# Mutations in a nanobody designed against glutaredoxin 3

Target, glutaredoxin 3 from Pentapetalae: MAASYARLTAAALVLIALAPTFLQSSVSASSVGKFVDETINSHKIVIFSKTYCPYCKRAKGFFKQLNQVPHVVELDERDDGAKIQDVLINIVGRRTVPQVFVNAQHLGGSDDVAASYESGHLHRLLGIKSEGHDDL

Starting nanobody: EVQLVESGGGLVQPGGSLRLSCTASGMVRYITSMGWYRQAPGNQRELAATIRFTRSTEYADSVKGRFTISRDKNTVYLQMNSLKPEDTAVYYCHLATRSVGGELVDYWGQGTQVTVSS

Predicted structure:
């Protein structure tokens, strides 16, 4: 049935009406946006990071404790680092580091990783057992 | 295309409970929020509950403490306890997404009727 059609039409009309008047930030969706999207969806664990950031080091530490090797994108080592942060604000509403994705799901920053580790949620996302000595 | 499928509505006595569910099917990327809006006859559609991908929640004041929203991947649930006649409405699932280019796209379900009557 066509019952859901109205919601799509309303959203499409709004976007069309705004596009001719303003150049929306679709430019960041070309090569950099594609890179960010493909990176998030191609790796089990992705951390957008800066090498000098203490919160980034903390976030990486939780994965190290779980014997997990994240795919790390060091924004301060790339010419397009600032453009990547612009894409991050588009998709998660923040340009800060770290931003962590697990199974293409945004987990958050350092405090969110810590909370997920402490609750066991991170272990469930990764398919591993919590604090691995429950088996006798 | 993205489609939203709601279930769990129905008729219940005051003080009763219902659990709504809504699943987003199709290519769903970068969910910013999922939630439930409701519309009683003659009224405007209003927020009941929403959950952001950051897991923060927002509730209408009229449902706080009685409704609990949760999300598992592309499915959002609304546990509705201590239902009152004033909760009678059509409940619409809502999904908000963003593209990497910043485009905001909203999706709506067909709605499920909740009727609370003695």
């Amino acid at each position: 049935m066509a019952a859901s059609y109205a919601r799509l039409t309303a959203a499409a009309l709004v976007l069309i009406a705004l596009a001719p008047t303003f150049l929306q930030s679709s430019v960041s969706a070309s090569s950099v946006g594609k890179f960010v999207d493909e990176t998030i969806n191609s790796h089990k664990i992705v951390i957008f990071s800066k090498t000098y950031c203490p919160y980034c080091k903390r976030a990486k530490g939780f994965f190290k404790q779980l014997n997990q090797v994240p795919h790390v994108v060091e924004l301060d080592e790339r010419d397009d680092g600032a453009k990547i942060q612009d894409v991050l604000i588009n998709i998660v509403g923040r340009r800060t580091v770290p931003q962590v994705f697990v199974n293409a799901q945004h987990l958050g920053g350092s405090d969110d990783v810590a909370a997920s580790y402490e609750s066991g949620h991170l272990h469930r996302l990764l398919g591993i057992k919590s604090e691995g000595h429950d088996d006798l | 295309e993205v489609q939203l499928v709601e279930s769990g509505g129905g008729l219940v006595q005051p003080g009763g409970s219902l659990r709504l569910s809504c699943t987003a099917s199709g290519m769903v990327r970068y969910i910013t929020s999922m939630g439930w809006y409701r519309q009683a006859p003659g009224n405007q559609r209003e927020l009941a509950a929403t959950i952001r991908f950051t897991r923060s929640t927002e509730y209408a004041d009229s449902v706080k403490g009685r409704f609990t929203i949760s999300r598992d991947k592309n499915t959002v649930y609304l546990q509705m306890n201590s239902l009152k006649p004033e909760d009678t409405a059509v409940y619409y699932c809502h999904l908000a997404t963003r593209s990497v280019g910043g485009e905001l796209v909203d999706y709506w379900g067909q709605g499920t009727q909740v009727t609370v009557s003695s």

The target site combined helical residues, including Asp37, Ile40, Asn90, Ile91, Asp112, His121 and Leu125, with strand residues such as Phe101 and Gln105 to Leu107. Numbering is sequential along each chain and follows no antibody scheme. All structures and binding effects are computational predictions that would have to be confirmed by experiment.

Each candidate was built on, and compared with, the best design so far, called the reference. The first reference was the starting nanobody, which could not be placed reliably on the target.

## Arg29 and Tyr30 in CDR1

Relative to the reference, Arg29Lys was predicted to disfavor complex formation. Neither design had a dependable binding geometry, so contacts could not explain the loss. Keeping the positive charge was apparently insufficient.

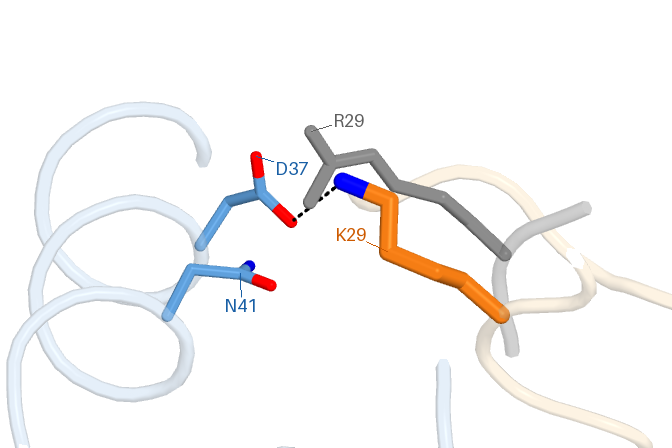
Arg29Lys, with the old side chain in gray, the new one in orange, and target Asp37 and Asn41 in blue. These views use one predicted model apiece and draw its polar contacts as dashes; the text counts only contacts that most of the models share.

In the Tyr30Phe candidate, predicted recognition of the target was poorer. The mutation kept the aromatic ring but removed its hydroxyl, suggesting a role for that group, although the complex remained too uncertain to identify a partner.

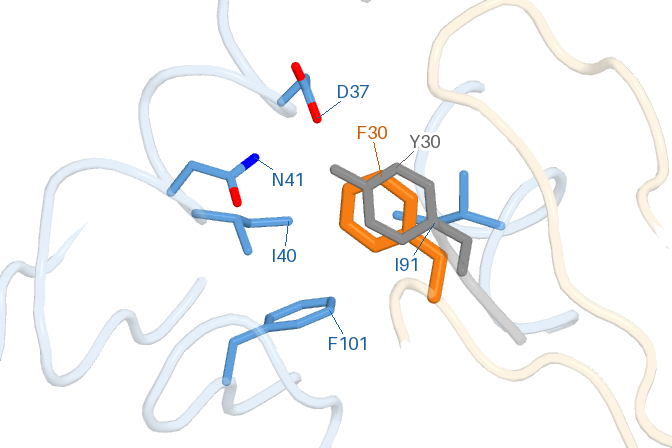
Tyr30Phe with target Asp37, Ile40, Asn41, Ile91 and Phe101.

The Arg29Asn candidate showed reduced computed binding, again without a reliable placement. Neither a short neutral amide nor lysine had adequately replaced arginine, so the binder kept Arg29.

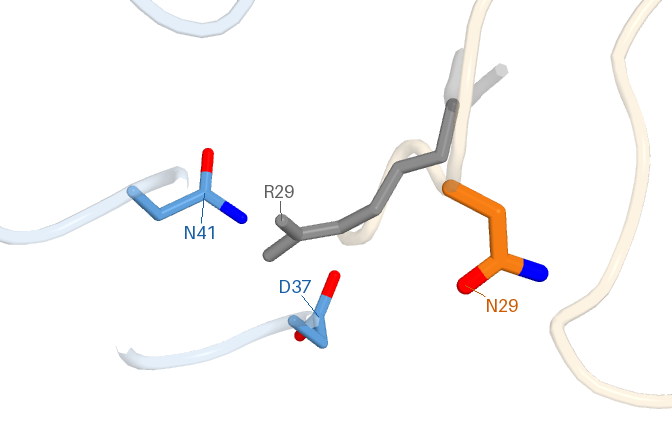
Arg29Asn with target Asp37 and Asn41.

## Position 100 in CDR3

Binding was modelled for Val100Leu, which helped. The nanobody now adopted a defined position, with its Leu100 resting against target Gly33 and Asp37 and forming a backbone hydrogen bond to target Asn90. Leucine's extra reach may have let it fit against the helix where glycine leaves room. This candidate became the reference.

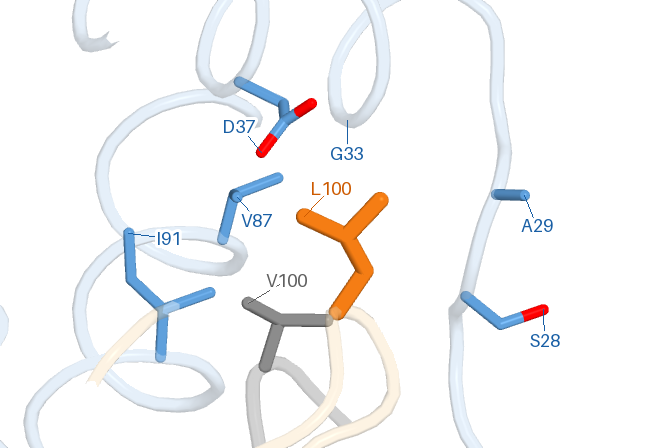
Val100Leu with target residues including Gly33, Asp37, Val87 and Ile91.

## CDR2 and the end of CDR1

Thr54Ser seemed to hurt predicted binding. Binder Thr54, in CDR2, had only grazed target Arg94, and removing its methyl group left the complex poorly defined. So marginal a contact did not readily explain the loss.

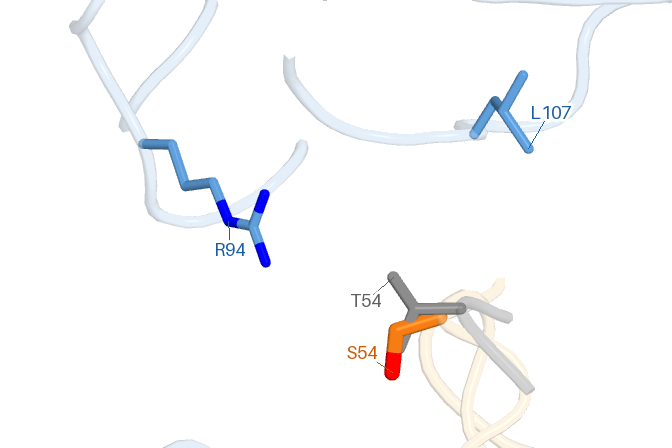
Thr54Ser, superimposed on the reference pose, with target Arg94 and Leu107.

Relative to the reference, Ser33Gly was predicted to disfavor complex formation. Binder Ser33, in CDR1, had no persistent target contact, yet with glycine the placement became uncertain. Added backbone flexibility was one possible cause.

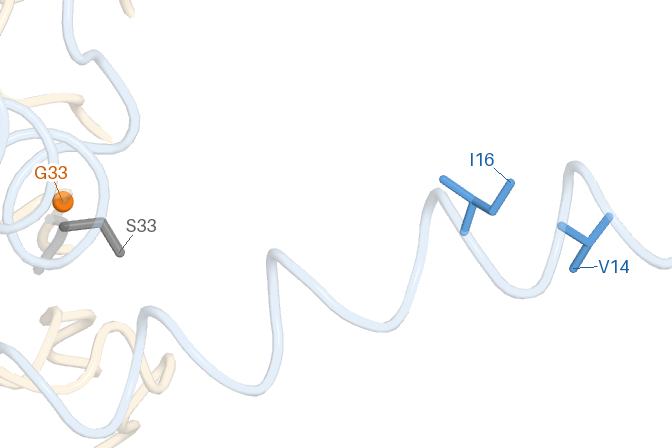
Ser33Gly with target Val14 and Ile16.

In the Thr50Leu candidate, modelled recognition was about equal to that of the reference. The nanobody shifted, but neither side chain at this CDR2 position engaged the target consistently. The mutation was not carried forward.

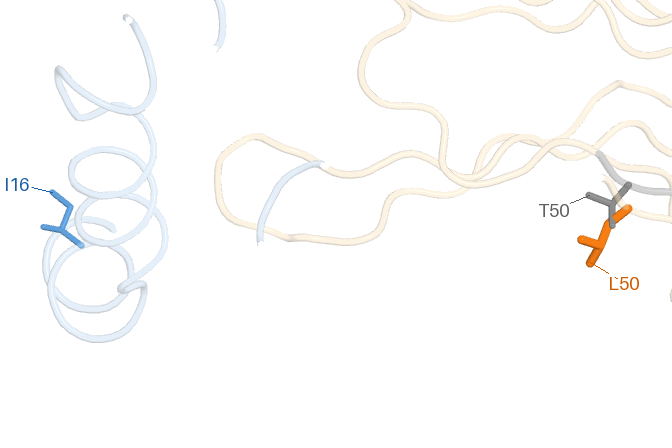
Thr50Leu with target Ile16.

The Arg55Lys candidate showed greatly reduced predicted binding. Binder Arg55 had lain against target His121, whereas lysine gave no dependable complex. Lysine kept the charge but lacked the flat guanidinium group, which may have offered the histidine a better packing surface.

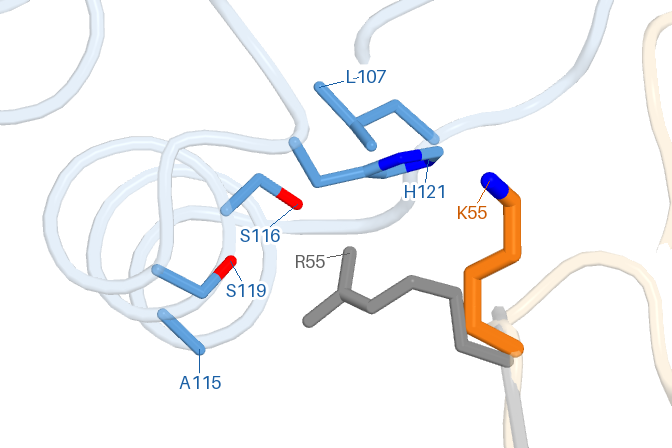
Arg55Lys, superimposed on the reference pose, with target residues including Leu107, Ser116 and His121.

Binding was modelled for Ile31Val+Thr54Ser, which helped greatly, and the pair entered the reference. Binder position 31 made no lasting target contact before or after, while position 54 exchanged its glancing contact with target Arg94 for packing against Leu107 and Asp112. The nanobody moved: its Phe53 gained a backbone hydrogen bond to target His121 and contact with target Leu125, and its Arg98 settled against target Asn90. Binder Arg29 and Tyr30 lost their packing against target Asn41 and Ile40, respectively.

Because Thr54Ser alone had been unfavorable, the two smaller side chains may have allowed the new fit together. Ile31Val was not examined alone, so it remained unclear whether the serine was needed.

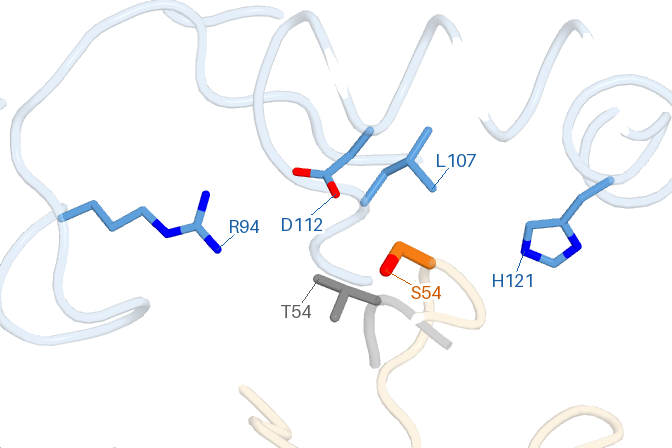
Thr54Ser in the double mutant, with target Arg94, Leu107, Asp112 and His121.

## Loops facing target Asn90, Ile91 and His121

Ser99Gly seemed to hurt predicted binding severely. Both versions of this CDR3 residue only brushed target Asn90 and Ile91, so the contacts offered no explanation. Glycine may have loosened the backbone between binder Arg98 and Leu100.

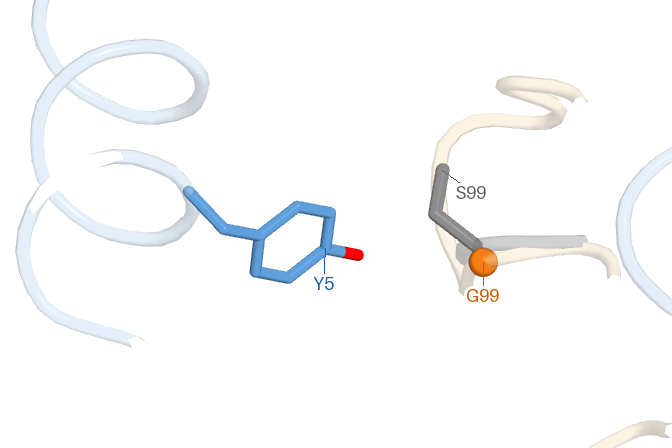
Ser99Gly with target Tyr5.

Relative to the reference, Arg55Leu was predicted to favor complex formation, and it was retained. Leucine preserved the packing against target His121 while removing a positive charge close to target Arg124. Binder Tyr30 also regained contact with target Ile40. Relief of repulsion was a plausible reason, consistent with the earlier lysine mutation, which had kept the charge and brought no benefit.

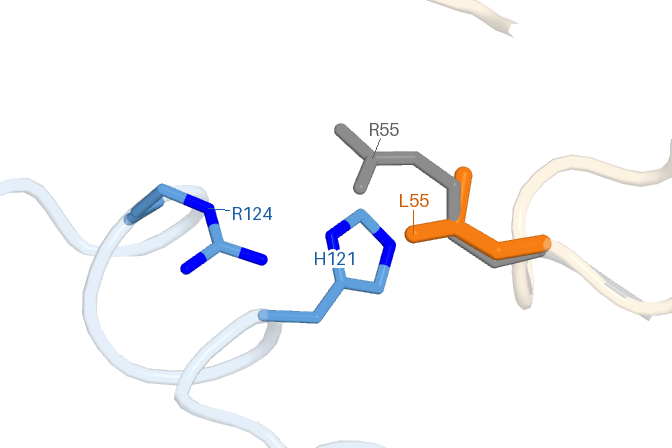
Arg55Leu with target His121 and Arg124.

In the Tyr30Gln candidate, computed recognition was far poorer. Binder Tyr30 had hydrogen-bonded to target Asp37 while lying against Ile40, Ile91 and Phe101, and glutamine left the complex unresolved. Together with the earlier phenylalanine result, this suggested that the patch called for both a ring to cover its nonpolar surface and a hydroxyl for its carboxylate.

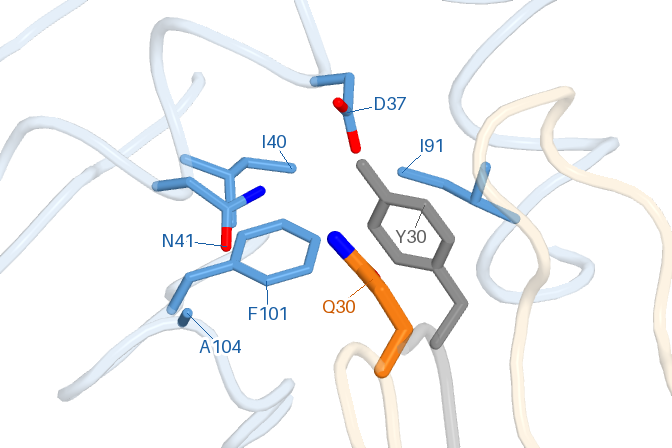
Tyr30Gln, superimposed on the reference pose, with target residues including Asp37, Ile40, Ile91 and Phe101.

## CDR2 near target Leu107 and CDR3 near target Asn90

The Ser54Glu candidate showed sharply reduced predicted binding. Serine had fitted against target Leu107 and Asp112, but glutamate scarcely met either. The nanobody shifted, and its Phe53 lost contact with target Gln105 and Leu125, along with the backbone hydrogen bond to His121. A longer, negatively charged side chain was probably ill suited to the space beside an aspartate.

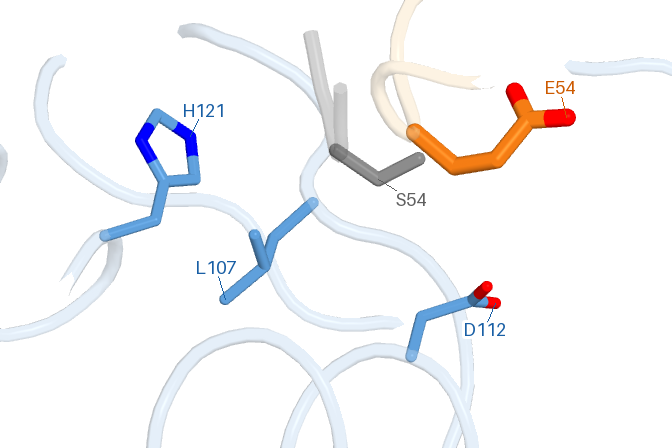
Ser54Glu with target Leu107, Asp112 and His121.

Binding was modelled for Gly102Ser, which hurt. Serine packed against target Asn90, which glycine had only skimmed, but binder Tyr30 lost its packing against target Ile40, as did binder Leu100 against target Asp37. The local gain apparently came at the expense of the wider fit.

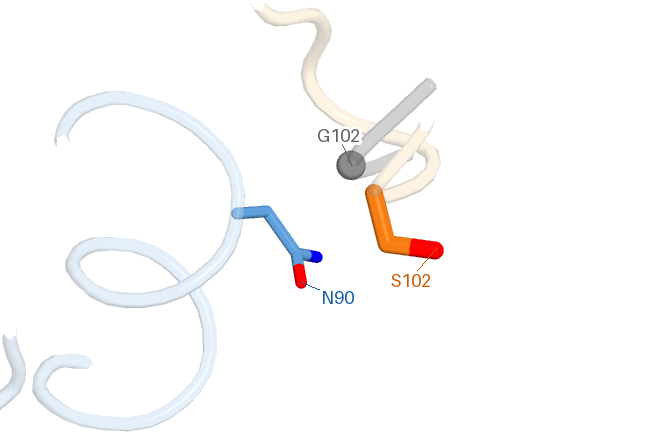
Gly102Ser with target Asn90.

Phe53Asn seemed to hurt predicted binding greatly. Phenylalanine had covered target Gln105, His106, Leu107 and Leu125 and made a backbone hydrogen bond to His121, whereas asparagine made only faint contact with target Arg94 and His106. As the nanobody moved, its Ser54 lost contact with target Asp112, and new packing between its Arg29 and target Asp37 did not compensate. A small polar amide presumably could not replace the broad hydrophobic ring.

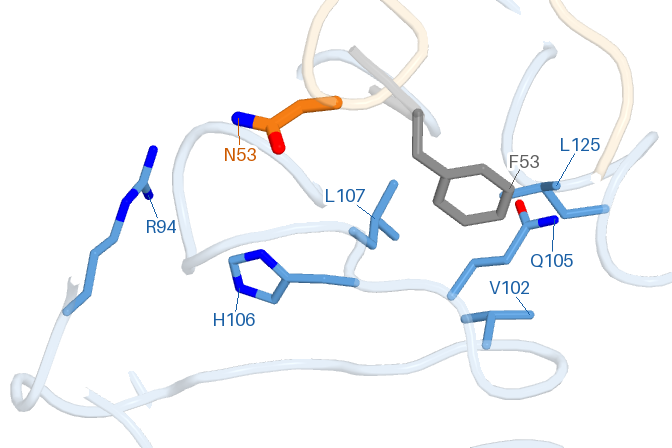
Phe53Asn with target residues including Arg94, Gln105, His106, Leu107 and Leu125.

## The whole interface

The best design carried Ile31Val+Thr54Ser+Arg55Leu+Val100Leu. It was predicted to bind far better than the starting nanobody, with a confidently modelled interface.

Final nanobody: EVQLVESGGGLVQPGGSLRLSCTASGMVRYVTSMGWYRQAPGNQRELAATIRFSLSTEYADSVKGRFTISRDKNTVYLQMNSLKPEDTAVYYCHLATRSLGGELVDYWGQGTQVTVSS

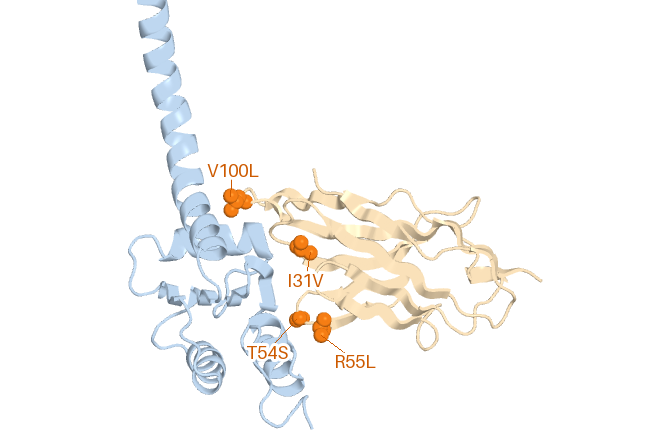
The final complex, with the target in pale blue, the binder in pale orange and the mutated side chains as orange spheres.

The predictions favored a binder with two aromatic anchors: tyrosine at position 30, pairing a hydrogen bond to target Asp37 with packing against Ile40, Ile91 and Phe101, and phenylalanine at 53, covering target Gln105 to Leu107 and Leu125. Leucine suited binder position 100, against target Gly33, Asp37 and Ile91, and position 55, where it met target His121 without placing a charge near Arg124. A small serine suited binder position 54, though it was favorable only alongside Val31.

Binder arginines supplied polar contacts. Arg29 formed a salt bridge with target Asp37, framework Arg71 hydrogen-bonded to target Gln105, and Arg98 hydrogen-bonded to the backbone of target Asn90 while lying along Asn90 to Val92. The latter two were never varied, so their importance was inferred from contacts alone.

In the binder, the predictions argued against polar amides at either aromatic anchor, loss of the Tyr30 hydroxyl, lysine or asparagine at 29, lysine at 55 and glutamate at 54. They also favored keeping Ser33, Ser99 and Gly102, where exchanging serine and glycine was costly even though the original residues made little or no contact with the target.